The target was a polyketide cyclase/dehydrase/lipid transport protein from Actinomycetes.

Target sequence: MTATGSATLLIDAPRARVREVLLDALSLPSWNSAFLSLAGPAAATLEAEYRITVRPGLKGTFAYEAMDPDLIRMVWQVPGFAEIGDWQFGAEGGRTLVRHDFTHSGPLAAMLRQAYQGVAGLRLDRLQRRLLSG

Starting nanobody, numbered sequentially along the chain: EVQLVESGGGVVQPGRSLRLSCAASGFTFDNYLDHWVRQAPGKGLEWIGNINSGGSTEYNPSLKSLVTISRDDSTNTLYLQMNSLRAEDTAIYYCARNPFDPENMMLIYWGKGTLVTVSS

The two are predicted to dock like this:
């Protein structure tokens, strides 16, 4: 069983700043509400492996699967649930148009489909707030 | 304290029907999604279906013709009706509630499960 979500937001920040926040894996719990904690290498690489705790306490793994100039792909999983999450970038007058898409799989994906309605937009809003606060 | 307690499991002959119950207590949310999930011996979890607080249902397509989920709000009880039971329906059956907490999207309350054995 799979489920998907998608949203787009024009963020008032350069692409480099948006990418910098997305590639700072250790800071993800401060703005992405899925993660209680994330531990692993400070440097984001395709080889880096991270241990995560997802609310309310499920343990699993996280990794980057793509780090292209116009796409960052994050993948993570806990027992019964996995996410492939894409962050795609377009330029618009010194701002960055960000599209976030995710696909969920596993037995919990169907159970959580309705709960994840609107989450792509919520994540983009929180990303923007993180960028603008500092 | 929130609780979900399943009942109604047992040994049943192939071809028969069985209704499972899940009594919910201690919840204060008025917007939630209730699920039935099963786990056969040596297998992973299999989602059966759900019912939201408004009564709308959704089913695993592979099981849709065999199961019906309903709820009695006056007793706060979730039901799973299973028909034409087969040996492969032998499993521990769980009810689960997702309270739609935007700060805890993965939050699920689980019952302890009830065993259904389909055997001659």
């Amino acid at each position: 069983m799979t489920a998907t979500g998608s949203a787009t937001l024009l963020i008032d920040a350069p692409r480099a700043r948006v990418r910098e926040v997305l590639l700072d894996a250790l800071s993800l719990p401060s703005w992405n509400s899925a993660f209680l904690s994330l531990a692993g290498p400070a440097a984001a690489t395709l080889e880096a492996e991270y241990r995560i705790t997802v609310r309310p306490g499920l343990k699993g793994t996280f990794a980057y699967e793509a780090m292209d100039p116009d796409l960052i792909r994050m993948v993570w999983q806990v027992p019964g649930f996995a996410e492939i999450g894409d962050w795609q970038f377009g330029a618009e007058g010194g701002r960055t148009l960000v599209r976030h898409d995710f696909t969920h799989s596993g037995p919990l994906a169907a159970m959580l489909r309705q709960a994840y309605q609107g989450v792509a937009g919520l994540r983009l809003d929180r990303l923007q707030r993180r960028l603008l606060s500092g | 304290e929130v609780q979900l307690v399943e009942s109604g499991g047992g040994v049943v002959q192939p071809g028969r029907s069985l209704r499972l119950s899940c009594a919910a207590s201690g919840f204060t949310f008025d917007n939630y999604l209730d699920h039935w999930v099963r786990q056969a011996p040596g297998k992973g979890l299999e989602w059966i279906g759900n019912i939201n607080s408004g009564g709308s249902t959704e089913y695993n397509p592979s099981l849709k013709s065999l199961v019906t989920i309903s709820r009695d709000d006056s007793t706060n009880t979730l039901y799973l009706q299973m028909n034409s039971l087969r040996a492969e329906d032998t499993a521990i059956y769980y009810c689960a509630r997702n309270p739609f907490d935007p700060e805890n999207m993965m939050l699920i309350y689980w019952g302890k499960g009830t065993l259904v054995t389909v055997s001659s």

All structures and binding effects here are model predictions, and experiments might show something different.

We began with H35A in the binder's CDR1, a change computed to be strongly unfavorable. His35 had rested against the target's Met111 and hydrogen-bonded to its backbone. Alanine has neither the reach nor the polar group for that, and the variant could not be placed reliably. The starting design remained the template, the best design so far.

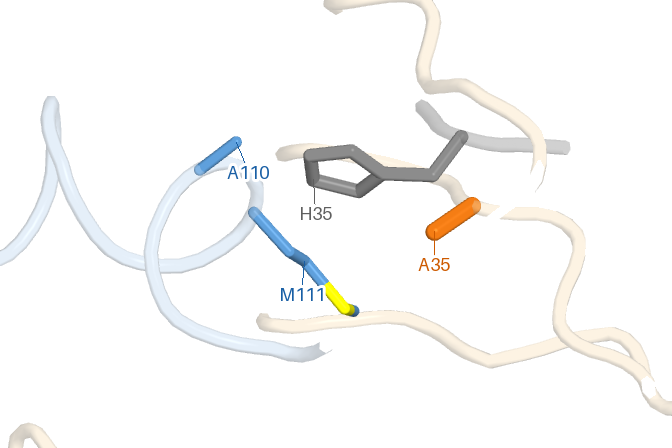
H35A beside target Ala110 and Met111, with the old side chain gray, the new one orange and target residues blue. In every panel, a dashed line is a polar contact in that particular model; the description keeps to bonds found in a majority of the models.

H35I, at the same position, also came out as strongly unfavorable, with no dependable binding geometry. Isoleucine offers hydrophobic bulk but no side-chain hydrogen bond, so bulk alone apparently could not replace histidine against target Met111.

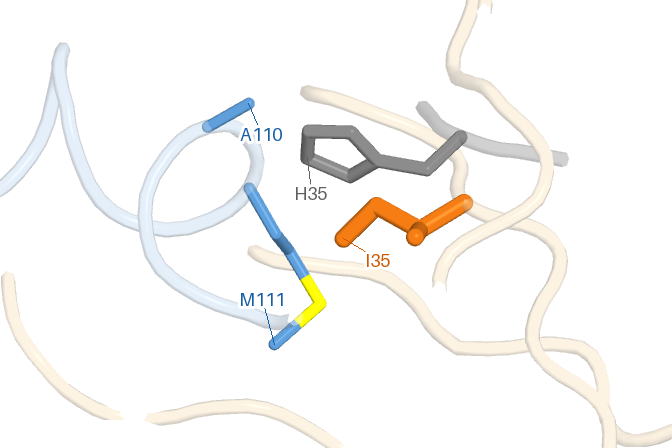
H35I near target Ala110 and Met111.

The next step, A96F at the base of the binder's CDR3, was computed to be highly unfavorable. Ala96 had only grazed target Met111, and with phenylalanine the binder's placement became uncertain. There was probably too little room for a ring.

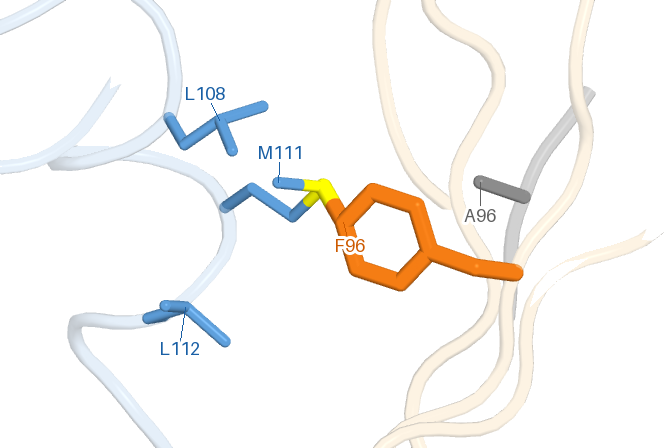
A96F with target Leu108, Met111 and Leu112.

For E58Q in CDR2, the prediction was strongly unfavorable. The binder's Glu58 had formed a salt bridge with target Arg113. Glutamine keeps roughly the same shape without the charge, so the lack of a convincing complex suggested that the charge mattered.

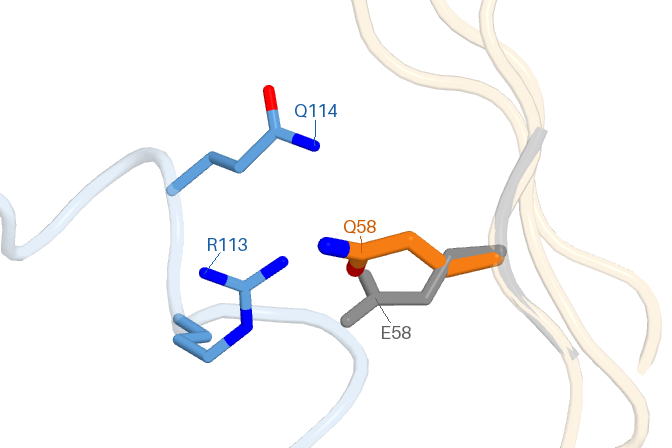
E58Q, overlaid on the template's pose, with target Arg113 and Gln114.

M106F in CDR3 was computed to be unfavorable. The binder's Met106 had nestled among target Val54, Phe81 and Leu112, whereas the variant's contacts were uncertain. A flexible chain may follow that hydrophobic surface better than a rigid ring.

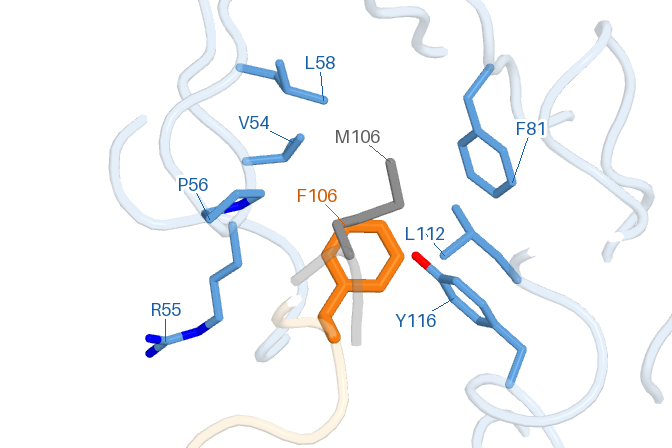
M106F among target residues including Val54, Phe81 and Leu112.

Two residues along, I108F was likewise unfavorable in the calculation. The binder's Ile108 had lain against target Met111 and Leu112. Phenylalanine kept the hydrophobic character but yielded no trustworthy arrangement, which hinted at a limit on size or shape.

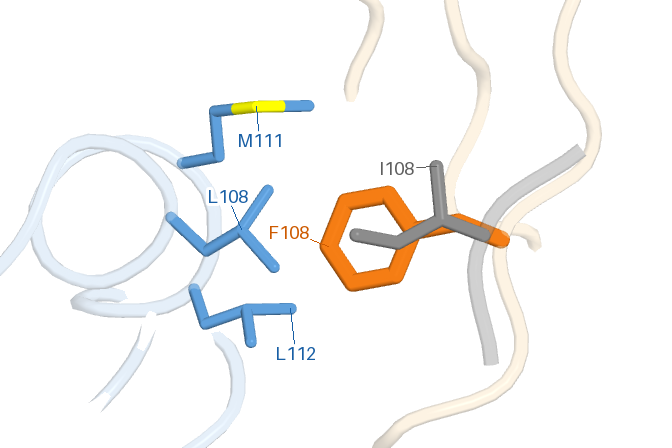
I108F, overlaid on the template's pose, with target Leu108, Met111 and Leu112.

Then came N98W in CDR3, computed to be very unfavorable. The binder's Asn98 had lightly brushed target Leu112 and Ala115, and the tryptophan variant had no clear placement. As at binder position 96, a light contact evidently did not mean spare room.

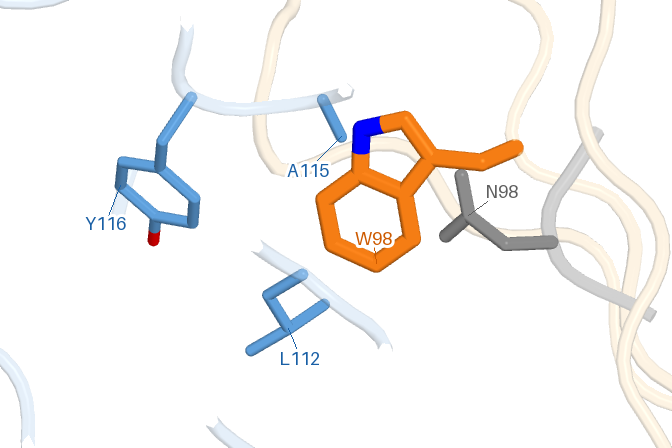
N98W beside target Leu112, Ala115 and Tyr116.

Back in CDR1, H35V was predicted to be strongly unfavorable, leaving the complex poorly defined. Like alanine and isoleucine, valine could not supply histidine's hydrogen bond to the backbone of target Met111, a plausible common cause.

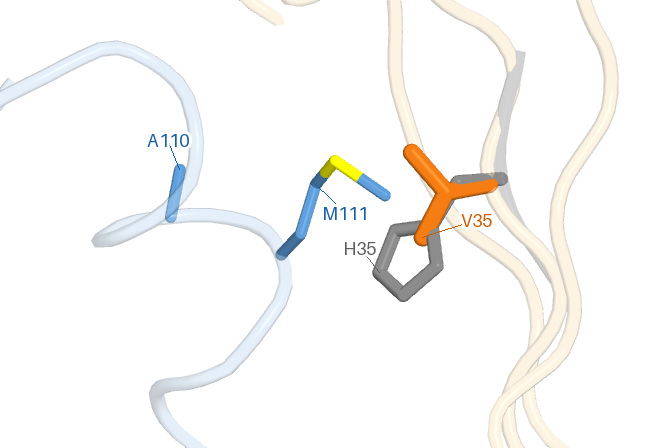
H35V, overlaid on the template's pose, with target Ala110 and Met111.

Reversing a CDR3 charge with E103R was computed to be highly unfavorable. The binder's Glu103 had made a salt bridge with target Arg126. No reliable structure emerged, but arginine would presumably have turned that attraction into repulsion.

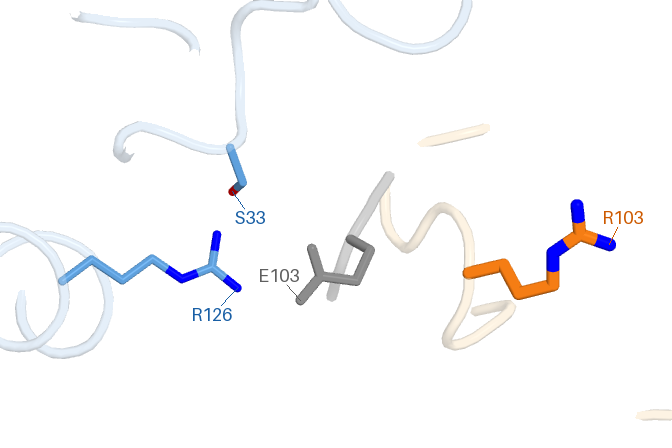
E103R, overlaid on the template's pose, with target Ser33 and Arg126.

L33R in CDR1 was computed to be favorable, and this variant became the template. The binder's Leu33 had leaned on target Gln114. Arginine kept that contact and added a hydrogen bond, so this polar neighbor may have been a poor match for leucine. The gain came even though binder Val37 lost contact with target Met111, and binder Phe100 with target Gln114 and Ala115.

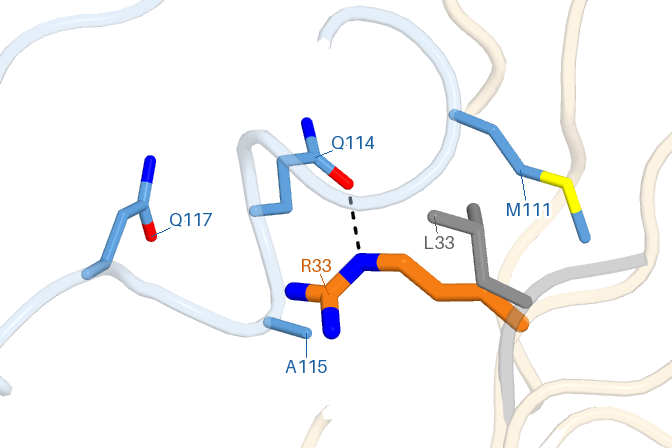
L33R with target Met111, Gln114, Ala115 and Gln117.

On that template, F100I in CDR3 gave a favorable prediction and was carried forward. Where the binder's Phe100 no longer held a steady contact, isoleucine settled against target Gln114 and Ala115. Its smaller, branched side chain probably fitted this helical surface better. Elsewhere, binder Val37 regained target Met111, while binder Met105 and Met106 reached target Ala34 and Leu58, respectively. The hydrogen bond from binder Arg33 disappeared.

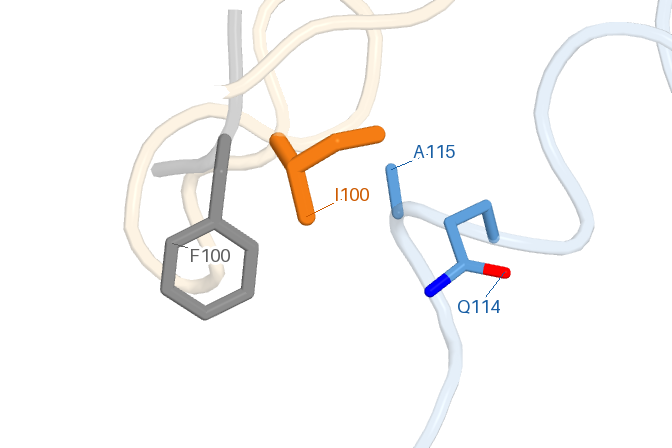
F100I beside target Gln114 and Ala115.

N104Y, further along CDR3, was computed to be unfavorable. The binder's Asn104 had skimmed target Arg55 and Pro56, and tyrosine skimmed only Arg55. Binder Met106 also lost target Leu58 and Val78, so the ring may have disturbed the loop while adding little of its own.

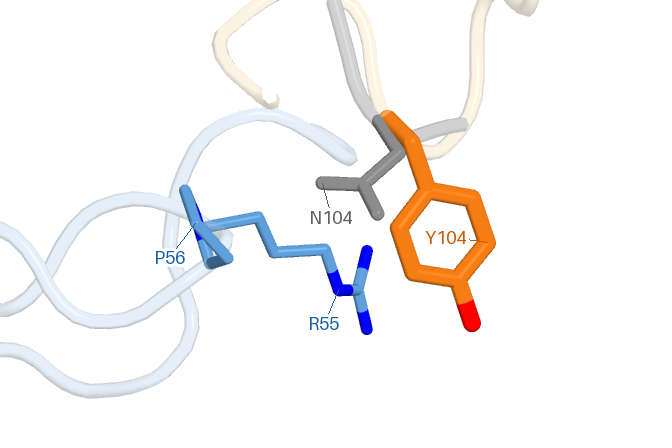
N104Y near target Arg55 and Pro56.

The step R33E was computed to be about neutral, and the template kept arginine. Glutamate lay against target Gln114 just as arginine had, suggesting that positive charge was not required. The backbones of binder Glu103 and Met105 gained hydrogen bonds to target Arg55, and binder Pro102 met target Leu122. These gains were perhaps offset as binder Val37, Ile100 and Met105 lost contacts with target Met111, Gln114 and Ala34, respectively.

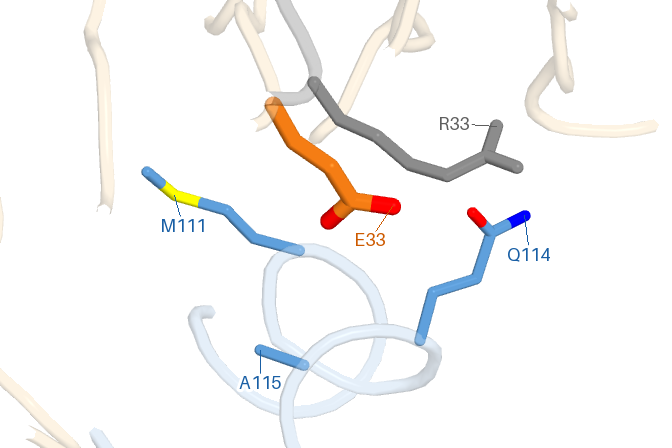
R33E with target Met111, Gln114 and Ala115.

With A96I, the computed effect was strongly unfavorable. Isoleucine made fuller contact with target Met111 than alanine had, but binder Ile108 lost that same methionine, and binder Trp110 lost target Leu108. The larger side chain seemed to win its contact by crowding out its neighbors, consistent with the result for phenylalanine here.

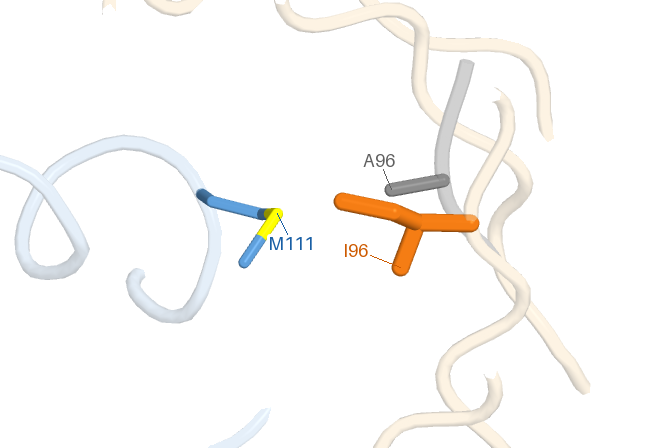
A96I beside target Met111.

H35D was computed to be strongly unfavorable, with no credible placement of the binder. Aspartate is polar, but it is shorter than histidine, negatively charged and normally unable to donate a side-chain hydrogen bond. Taken together, the replacements suggested that target Met111 called for both histidine's ring and its hydrogen bonding.

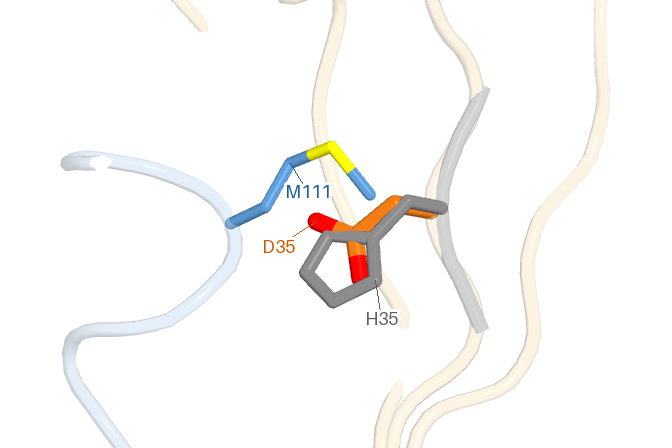
H35D, overlaid on the template's pose, with target Met111.

Trimming a side chain with R33A made essentially no computed difference and was not kept. Alanine scarcely reached target Gln114, which gained a hydrogen bond from binder Asn52. Binder Ile100 lost target Ala115, and binder Met106 lost target Leu58 and Val78. Since arginine, glutamate and alanine fared alike, the earlier gain may have owed more to removing leucine than to adding arginine.

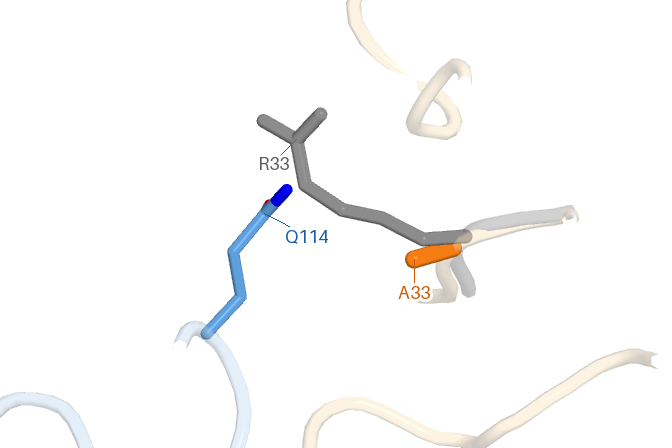
R33A beside target Gln114.

M105P in CDR3 was computed to be favorable and entered the template. Proline kept methionine's contacts with target Ala115, Tyr116 and Val119, giving up target Ala34. Binder Glu103 now touched target Leu122, and binder Asn104 rested on target Arg55. Meanwhile, binder Val37 and Ile108 lost target Met111 and Leu108, respectively, and binder Pro102 lost a backbone hydrogen bond to target Ser33. This mixed exchange did not clearly explain the gain, though proline may have stiffened the loop in a suitable shape.

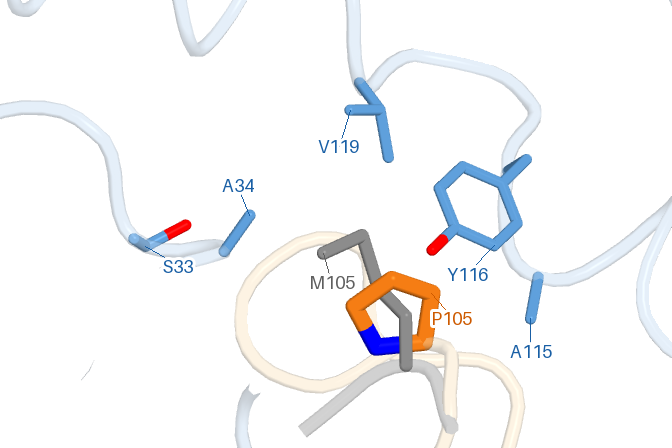
M105P with target Ser33, Ala34, Ala115, Tyr116 and Val119.

In the same loop, P102F came out as roughly neutral, leaving the template unchanged. The binder's Pro102 had touched target Val119, whereas phenylalanine lay across target Ala115, Gln117 and Gly118. One patch of contact was apparently worth about as much as the other.

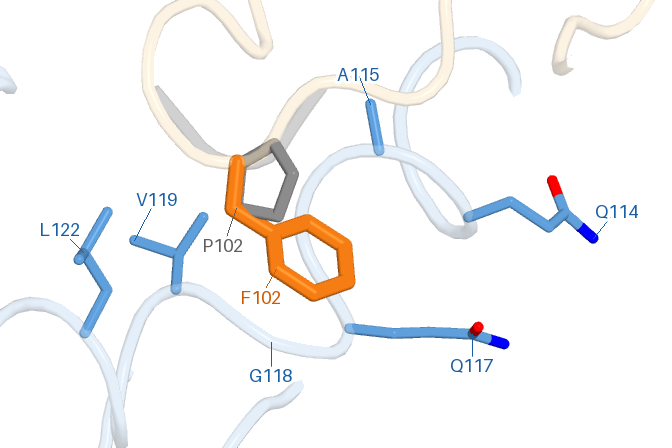
P102F among target residues including Ala115, Gln117, Gly118 and Val119.

The best design of the series thus carried L33R, F100I and M105P. It was computed to be far more favorable than the start, and its interface was predicted with confidence.

Final sequence: EVQLVESGGGVVQPGRSLRLSCAASGFTFDNYRDHWVRQAPGKGLEWIGNINSGGSTEYNPSLKSLVTISRDDSTNTLYLQMNSLRAEDTAIYYCARNPIDPENPMLIYWGKGTLVTVSS

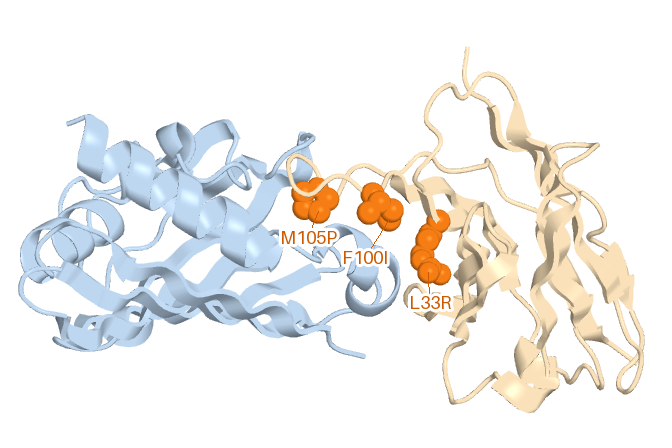
The final complex, with the target pale blue, the binder pale orange and the side chains that differ from the start as orange spheres.

So what did this target want from a binder? The predictions favored a close fit around its helical residues from Leu108 to Tyr116, especially Met111. The binder met that methionine with His35, hydrogen-bonded to its backbone, and with hydrophobic Trp47, Ile108 and Trp110, although the tryptophans were never varied. In CDR3, the predictions favored isoleucine at 100 and proline at 105 against the target's helical surface, and flexible methionine at 106 among target Leu58, Trp76, Val78, Phe81, Leu112 and Tyr116. They also favored glutamates at binder positions 58 and 103, paired with target Arg113 and Arg126.

Binder position 33 accepted arginine, glutamate or alanine, and position 102 accepted proline or phenylalanine. The changes to avoid in the binder, by these predictions, were replacing His35, removing or reversing either salt-bridging charge, enlarging Ala96, and putting bulky aromatic rings at 98, 100, 104, 106 or 108.